A tyrosine on a loop stood out at this site on peptide-methionine (R)-S-oxide reductase from Flavobacteriales, because several helices of the starting binder, a 73-residue minibinder, converged on it. Every structure and outcome here was computed, and nothing was measured.

Target sequence: MKFILFIFACICCSAYSQNPKTPNAPAQDLTCQKTDAEWKAQLDDNAYYVLREAGTERPFSGLYNNHYEQGTYKCAGCDAPLYASDNKYDSGSGWPAFDRAVEGAVSYRKDNKLGYTRIELICSSCDGHLGHLFNDGPQQTTGQRHCINSVALVFNAENE

Starting binder: MSKKELKKEILEIKKKIIKAFKKGYTQEEQDALIIELVKLRKKYGDDNPIINALLSGFAGPKSAKLIKKLIKQ

Predicted complex (target, then binder):
């Protein structure tokens, strides 16, 4: 599982299935494309730091760390749906945790900034940094933990 | 072999991390926790997802340099 997940990290869900337009183009494939000045005008300082500068919010500080209402977590930058409340669980890590993303909503990238490989989670629509992927999630479902910064998310409650 | 020992050590360091965060810890306290995590990583393997996850939680600008330095030792 670890090896397969690591190999699949270069191509997130499915390179061919997500293609309404240009699956292979790098930065030009984004559904939501803005300049840094536009992002800075739209986002508050903490959200900009996380989404555009790949920062990490303090553990245990985020709005959604202990939040379990029914609904959808959307990208704070581009409003794309990223995570469903049904996939949220209590990891005890200090950040919101999900066992999977909305299909096609996030992309994966390797980084070695700490001297070992991590898998970065990125919004597929706007390329915003969300957090990191770990393999210590619930084994009964995916075994994955999507460790997400709260400031990268905006929650929309389910209306029934 | 040491799966039981690893579980105990991870529980202990997780408790330290949670207590330190709730009280507001200094950079020095954070550095001490990072050093403990790197020692566990060397003892139990460099690809352990629990240890690597805990390390990533400390990956701010100042701490990232320390983690990278310690991993290379």
């Amino acid at each position: 599982m670890k090896f397969i997940l690591f190999i699949f990290a270069c191509i997130c869900c499915s390179a061919y299935s997500q293609n309404p337009k240009t699956p292979n183009a790098p930065a030009q494939d984004l559904t939501c494309q803005k300049t840094d000045a536009e992002w800075k005008a739209q986002l508050d300082d903490n959200a900009y730091y996380v989404l555009r500068e790949a920062g990490t919010e303090r553990p245990f500080s985020g709005l959604y760390n202990n939040h379990y209402e029914q609904g959808t977590y959307k990208c704070a930058g581009c409003d794309a749906p990223l995570y469903a409340s049904d996939n949220k669980y209590d990891s005890g890590s200090g950040w919101p945790a999900f066992d999977r993303a909305v299909e096609g909503a996030v992309s994966y990238r390797k980084d070695n900034k700490l001297g070992y490989t991590r898998i970065e989670l990125i919004c597929s629509s706007c390329d915003g940094h969300l957090g990191h992927l770990f393999n210590d999630g619930p084994q009964q479902t995916t075994g994955q933990r999507h460790c997400i910064n709260s400031v990268a998310l905006v929650f929309n409650a389910e209306n029934e | 072999m040491s799966k039981k020992e690893l579980k105990k050590e991870i529980l202990e360091i997780k408790k330290k991390i949670i207590k330190a965060f709730k009280k507001g810890y200094t950079q020095e306290e954070q550095d001490a926790l990072i050093i403990e995590l790197v020692k566990l990583r060397k003892k139990y393997g460099d690809d352990n997802p629990i240890i690597n996850a805990l390390l990533s939680g400390f990956a701010g600008p100042k701490s990232a340099k320390l983690i990278k330095k310690l991993i290379k030792q």

That tyrosine, target Tyr116, lay against binder Arg41, Asn52 and Ile71. Nearby, binder Ala59, Ile67 and Lys68 met target Leu114. Binder Ile18 rested on target Phe60, and binder Ala53 on target Phe134. Each round made replacements in the working design, meaning the best binder so far.

Round 1 combined Asp47Tyr, Asn52His and Ala53Trp, and was expected to hurt binding badly. In helix 3, Asn52 had made a backbone hydrogen bond to target Tyr116 and Ala53 had touched target Phe134, while loop residue Asp47 had no regular partner. The variant could not be placed reliably and was dropped. Larger rings may have crowded the interface, but no single replacement could be blamed.

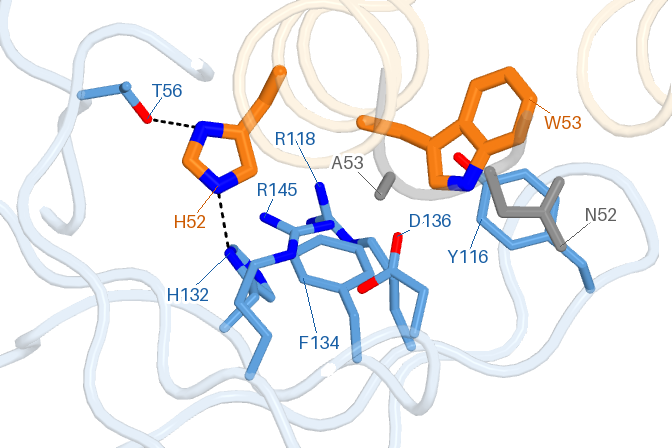
Ala53Trp and Asn52His near target Tyr116, Phe134 and Arg145, with old side chains gray, new ones orange and target residues blue. Dashes in these pictures mark polar contacts in a single prediction; the text counts only contacts that most of the models share.

Round 2, Phe21Gly, was expected to help and was kept. The helix 1 phenylalanine had only grazed target Phe60 and Ser61, and glycine made no lasting contact. Perhaps the bulky ring had hindered seating, though the contacts alone did not explain the gain.

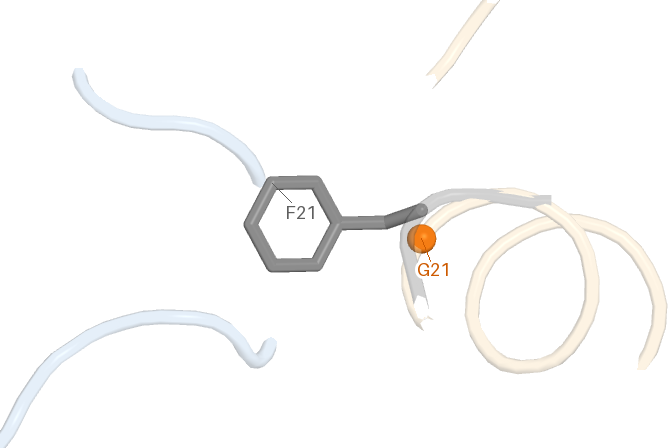
Phe21Gly, with the old binder laid onto the new pose and no target residue close enough to draw.

In round 3, Lys68Leu was expected to hurt severely. The lysine, in helix 4, had leaned on target Leu114, and with leucine the binder had no dependable placement. Lysine can offer a hydrophobic neighbour its long carbon chain while leaving its charge in water, which a shorter, branched leucine may have failed to imitate. Lys68 stayed.

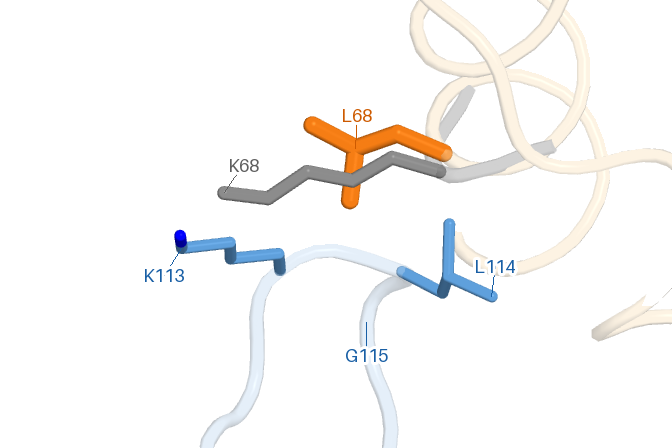
Lys68Leu laid onto the earlier design's pose, beside target Lys113, Leu114 and Gly115.

Round 4 brought Ala53Ser, which was expected to help and joined the working design. Both side chains sat against target Phe134, so that contact did not account for the difference. Serine plausibly preserved the close fit while offering a hydroxyl to polar neighbours such as target Arg145.

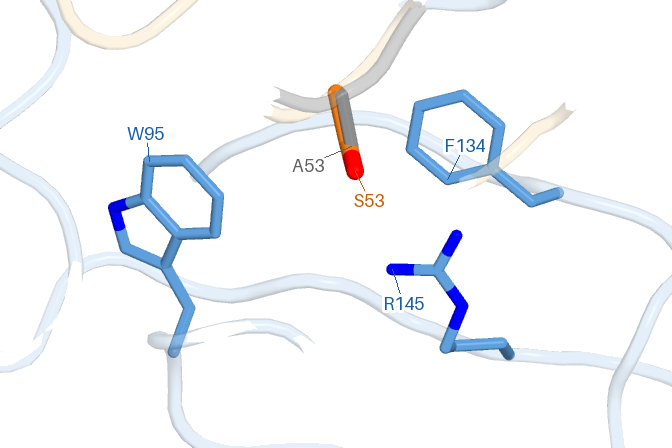
Ala53Ser among target Trp95, Phe134 and Arg145.

Gln30Glu, Arg41Gln and Asn48Ile came together in round 5 and were expected to help. At position 30 in helix 2, a hydrogen bond to target Arg58 became a salt bridge. Gln41 lay against target Tyr116 as the arginine had, and loop position 48 remained without a partner. Binder Leu55 also gained contact with Tyr116, while binder Pro49 lost a backbone hydrogen bond to target Arg145. The charge pairing was an attractive explanation, but it was not tested alone, and all three replacements went forward.

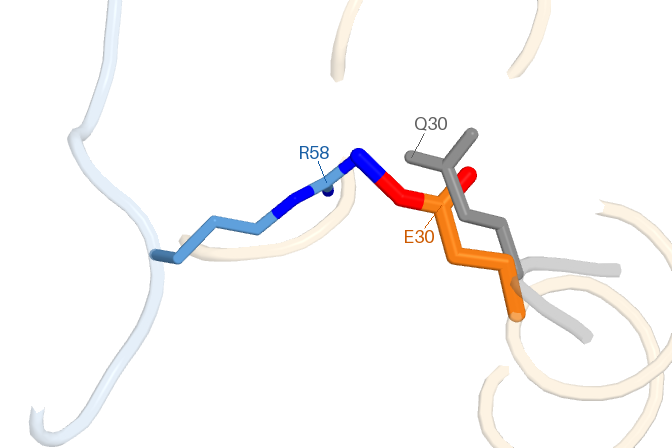
Gln30Glu beside target Arg58.

Round 6 paired Tyr25Phe with Leu55Tyr, and was expected to hurt a great deal. The binder shifted, taking loop residue 25 from target Arg58 to Tyr116, and helix 3 residue 55 from target Tyr116 to Pro59 and Trp95. Binder Ser56 gained a backbone hydrogen bond to target Arg118, but binder Lys14, Gln41 and Pro49 lost their respective contacts with target Gly92, Tyr116 and Phe134. Either the missing hydroxyl or the added ring could have driven the rearrangement. Neither was kept.

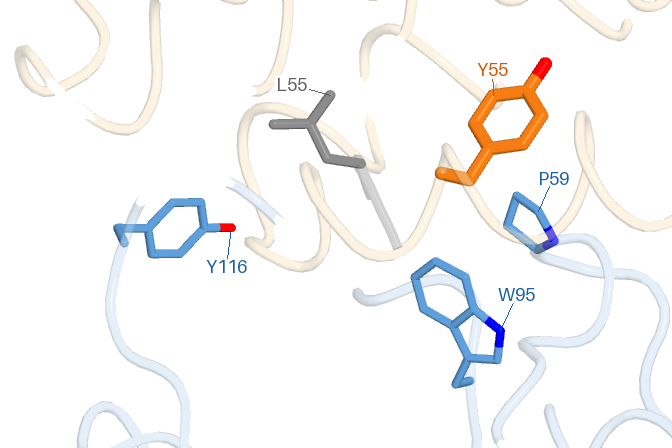
Leu55Tyr with target Pro59, Trp95 and Tyr116.

Leu54Val, in round 7, was expected to hurt heavily and was discarded. From helix 3, leucine had reached both Pro59 and Trp95 of the target, whereas valine only brushed Ser93 and Trp95. Binder Gly57 and Phe58 also lost their hold on target Arg58. Valine is a carbon shorter and branches next to the backbone, so it probably could not fill this hydrophobic patch.

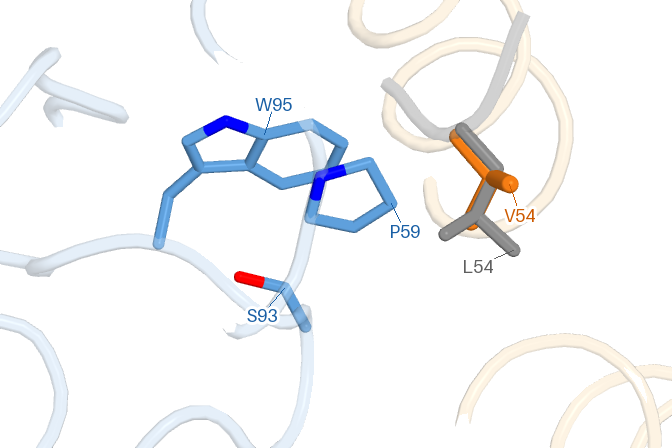
Leu54Val near target Pro59, Ser93 and Trp95.

Round 8 introduced Ser2Asn and Gln27Glu, which were expected to help and were both carried forward. Neither position, one near the amino terminus and the other in helix 2, touched the target consistently before or after. The contacts left this gain unexplained.

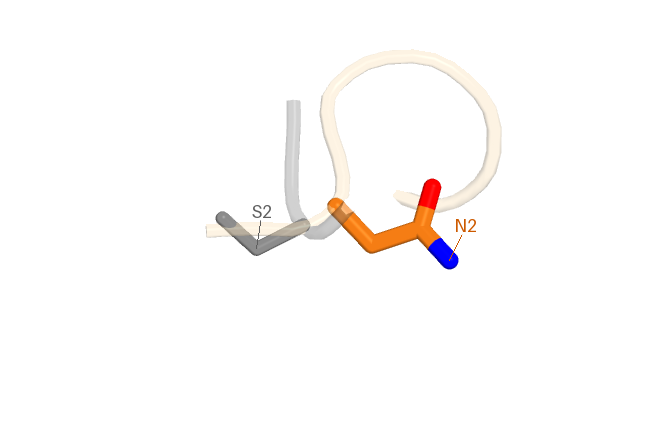
Ser2Asn, with no target residue close enough to draw.

In round 9, Glu30Val with Leu55Phe was expected to hurt sharply. Valine gave up the salt bridge and scarcely reached target Arg58. Phe55 retained leucine's contact with target Tyr116 and added Leu114, but binder Asn52 lost its backbone hydrogen bond to Tyr116, and binder Lys68 and Ile71 came away from Leu114 and Tyr116, respectively. The lost charge, crowding by the ring, or both may have been responsible. The working design stood.

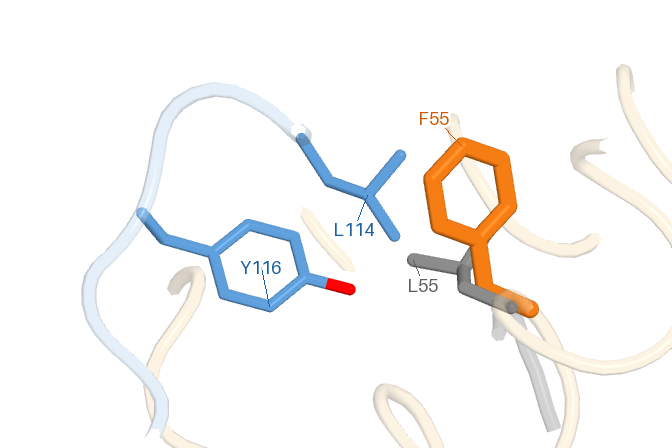
Leu55Phe beside target Leu114 and Tyr116.

Round 10 tried Ile17Leu and Glu30Lys, a pair expected to hurt greatly. Ile17 in helix 1 had covered target Pro59 and Phe60, and Glu30 had paired with target Arg58, but neither new residue held a contact. The binder moved, separating its Ser53, Leu54 and Ser56 from target Trp95, Pro59 and Thr56, respectively. Repulsion between lysine and arginine was a plausible cause, though the altered shape at 17 could also have mattered. Both were rejected.

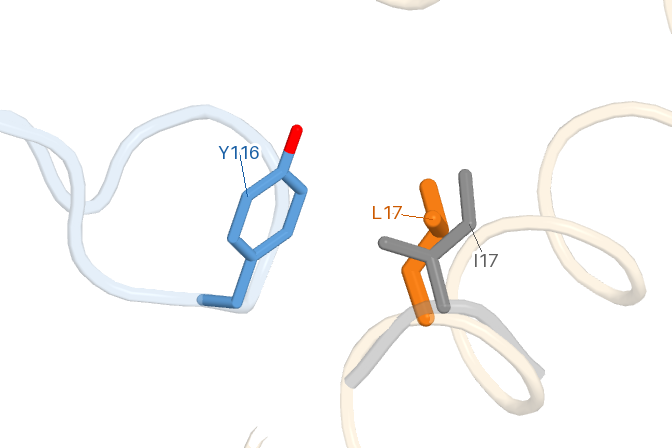
Ile17Leu with target Tyr116, the old binder laid onto the new pose.

Round 11 returned to Leu54Val, now with Asn2 and Glu27 present, and it was again expected to hurt badly. Contact with target Pro59 and Trp95 once more dwindled to a glancing touch on Ser93 and Trp95. Binder Ile71 picked up target Gly115, apparently without compensating. The repeat supported the idea that leucine's reach mattered, and Leu54 remained.

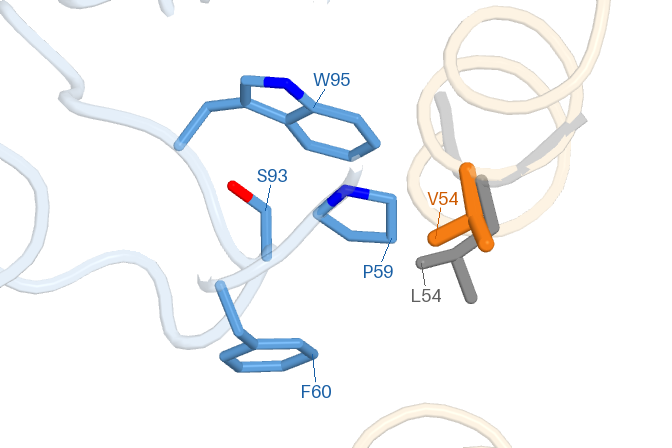
Leu54Val among target Pro59, Phe60, Ser93 and Trp95.

Lys68Ser in round 12 was expected to hurt, and it was set aside. Serine hardly reached target Leu114, where lysine had lain against it. Taken with round 3, this suggested that the position benefited from lysine's length, its charge or both, since neither a small polar residue nor a branched hydrophobic one could stand in.

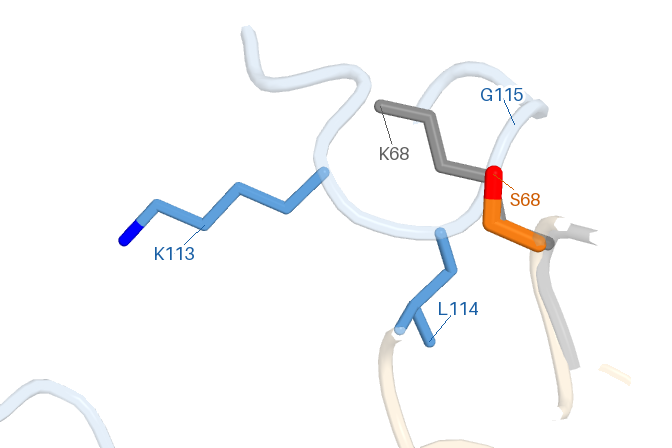
Lys68Ser near target Lys113, Leu114 and Gly115.

Round 13, Gly60Ala, was expected to make little difference. This binder loop position skimmed target Tyr49 with either residue, so the extra methyl group seemed neither to fill a gap nor to obstruct anything. The working design kept glycine.

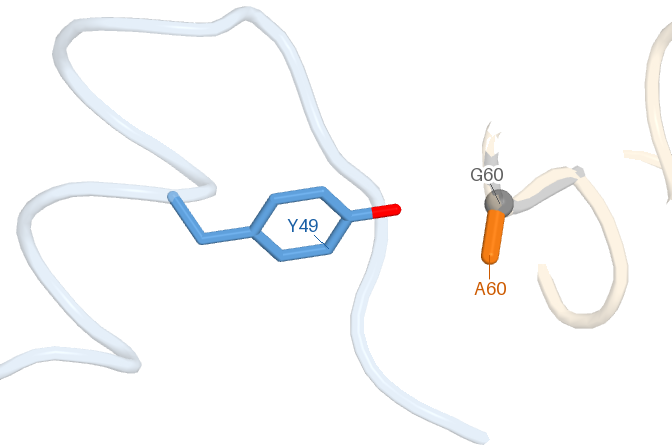
Gly60Ala beside target Tyr49.

Phe58Tyr and Ile67Trp made up round 14 and were expected to hurt severely. Tyr58 in helix 3 still lay on target Arg58 and Pro59, and Trp67 in helix 4 pressed on target Leu114, which isoleucine had by then only grazed. However, the binder shifted, and its Leu55, Ser56 and Lys68 lost target Tyr116, Thr56 and Leu114, respectively. Added bulk at either position may have unseated these neighbours. The pair was dropped.

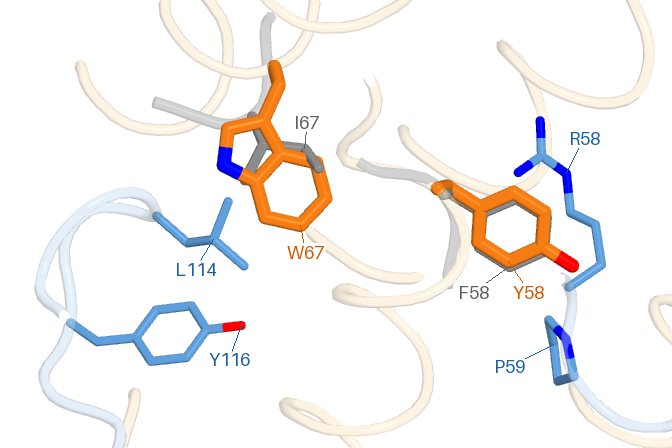
Phe58Tyr and Ile67Trp with target Arg58, Pro59, Leu114 and Tyr116.

In round 15, Phe58Ile was expected to hurt a great deal. Isoleucine kept contact with target Pro59 and made a backbone hydrogen bond to target Arg58, but no longer rested against that arginine. A flat aromatic face suits both arginine and proline, and a branched aliphatic chain probably covered them less well. Binder Phe58 was retained.

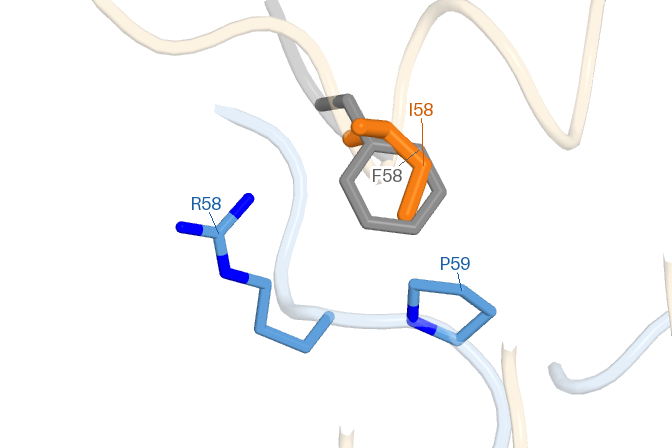
Phe58Ile beside target Arg58 and Pro59.

Round 16 combined Glu30Arg, Pro49Val and Ala64Pro, and was expected to hurt heavily. Arg30 lost the salt bridge to target Arg58 and found no other partner. Val49 met target Phe134 and Asp136 as proline had, while position 64 traded a faint touch on target Leu114 for contact with Lys113. Binder Gly21 gained a backbone hydrogen bond to Arg58, but binder Ile17, Ile50 and Leu55 lost target Phe60, Ser93 and Tyr116, respectively. Charge reversal and the proline changes in helices 3 and 4 were all possible causes, and none was adopted.

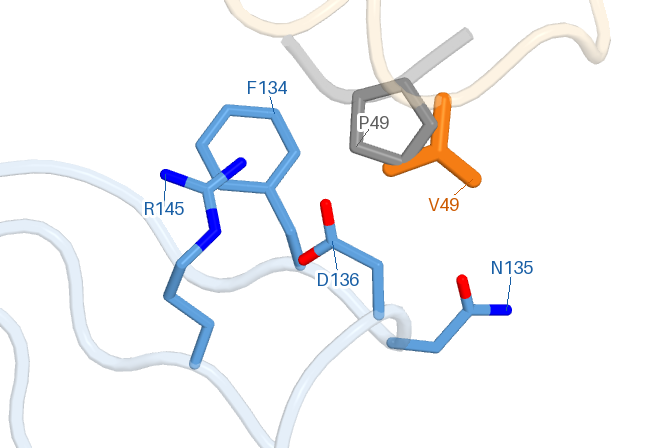
Pro49Val near target Phe134, Asn135, Asp136 and Arg145.

The best design overall was the one from round 8, carrying Ser2Asn, Phe21Gly, Gln27Glu, Gln30Glu, Arg41Gln, Asn48Ile and Ala53Ser. It was predicted to bind far better than the start, with a confidently modelled interface.

Final binder: MNKKELKKEILEIKKKIIKAGKKGYTEEEEDALIIELVKLQKKYGDDIPIINSLLSGFAGPKSAKLIKKLIKQ

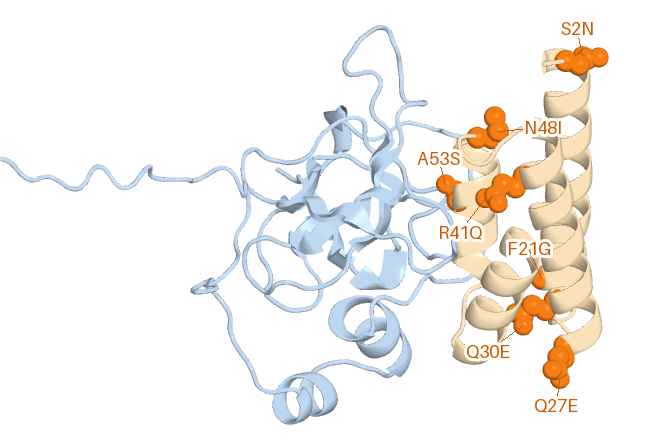
The whole final complex, with the target pale blue, the binder pale orange and side chains that differ from the start as orange spheres.

The predictions favored an interface built around binder helix 3. It offered a full-length leucine at 54 to target Pro59 and Trp95, a phenylalanine at 58 to target Arg58 and Pro59, and Asn52 and Leu55 to target Tyr116. Small polar residues fitted in between: binder Ser53 touched target Trp95 and Phe134 and hydrogen-bonded to Arg145, while binder Ser56 hydrogen-bonded to target Arg118. Around that helix, the favored design had an acid at 30 facing target Arg58, Ile17 over target Pro59 and Phe60, a long lysine at 68 along target Leu114, and glycine in place of the ring at 21.

The clearest things to avoid were valine at 54, isoleucine at 58, and leucine or serine at 68. The predictions also went against removing or reversing the charge at 30 and adding rings at 52, 53, 55 or 67, although those warnings came only from combined replacements.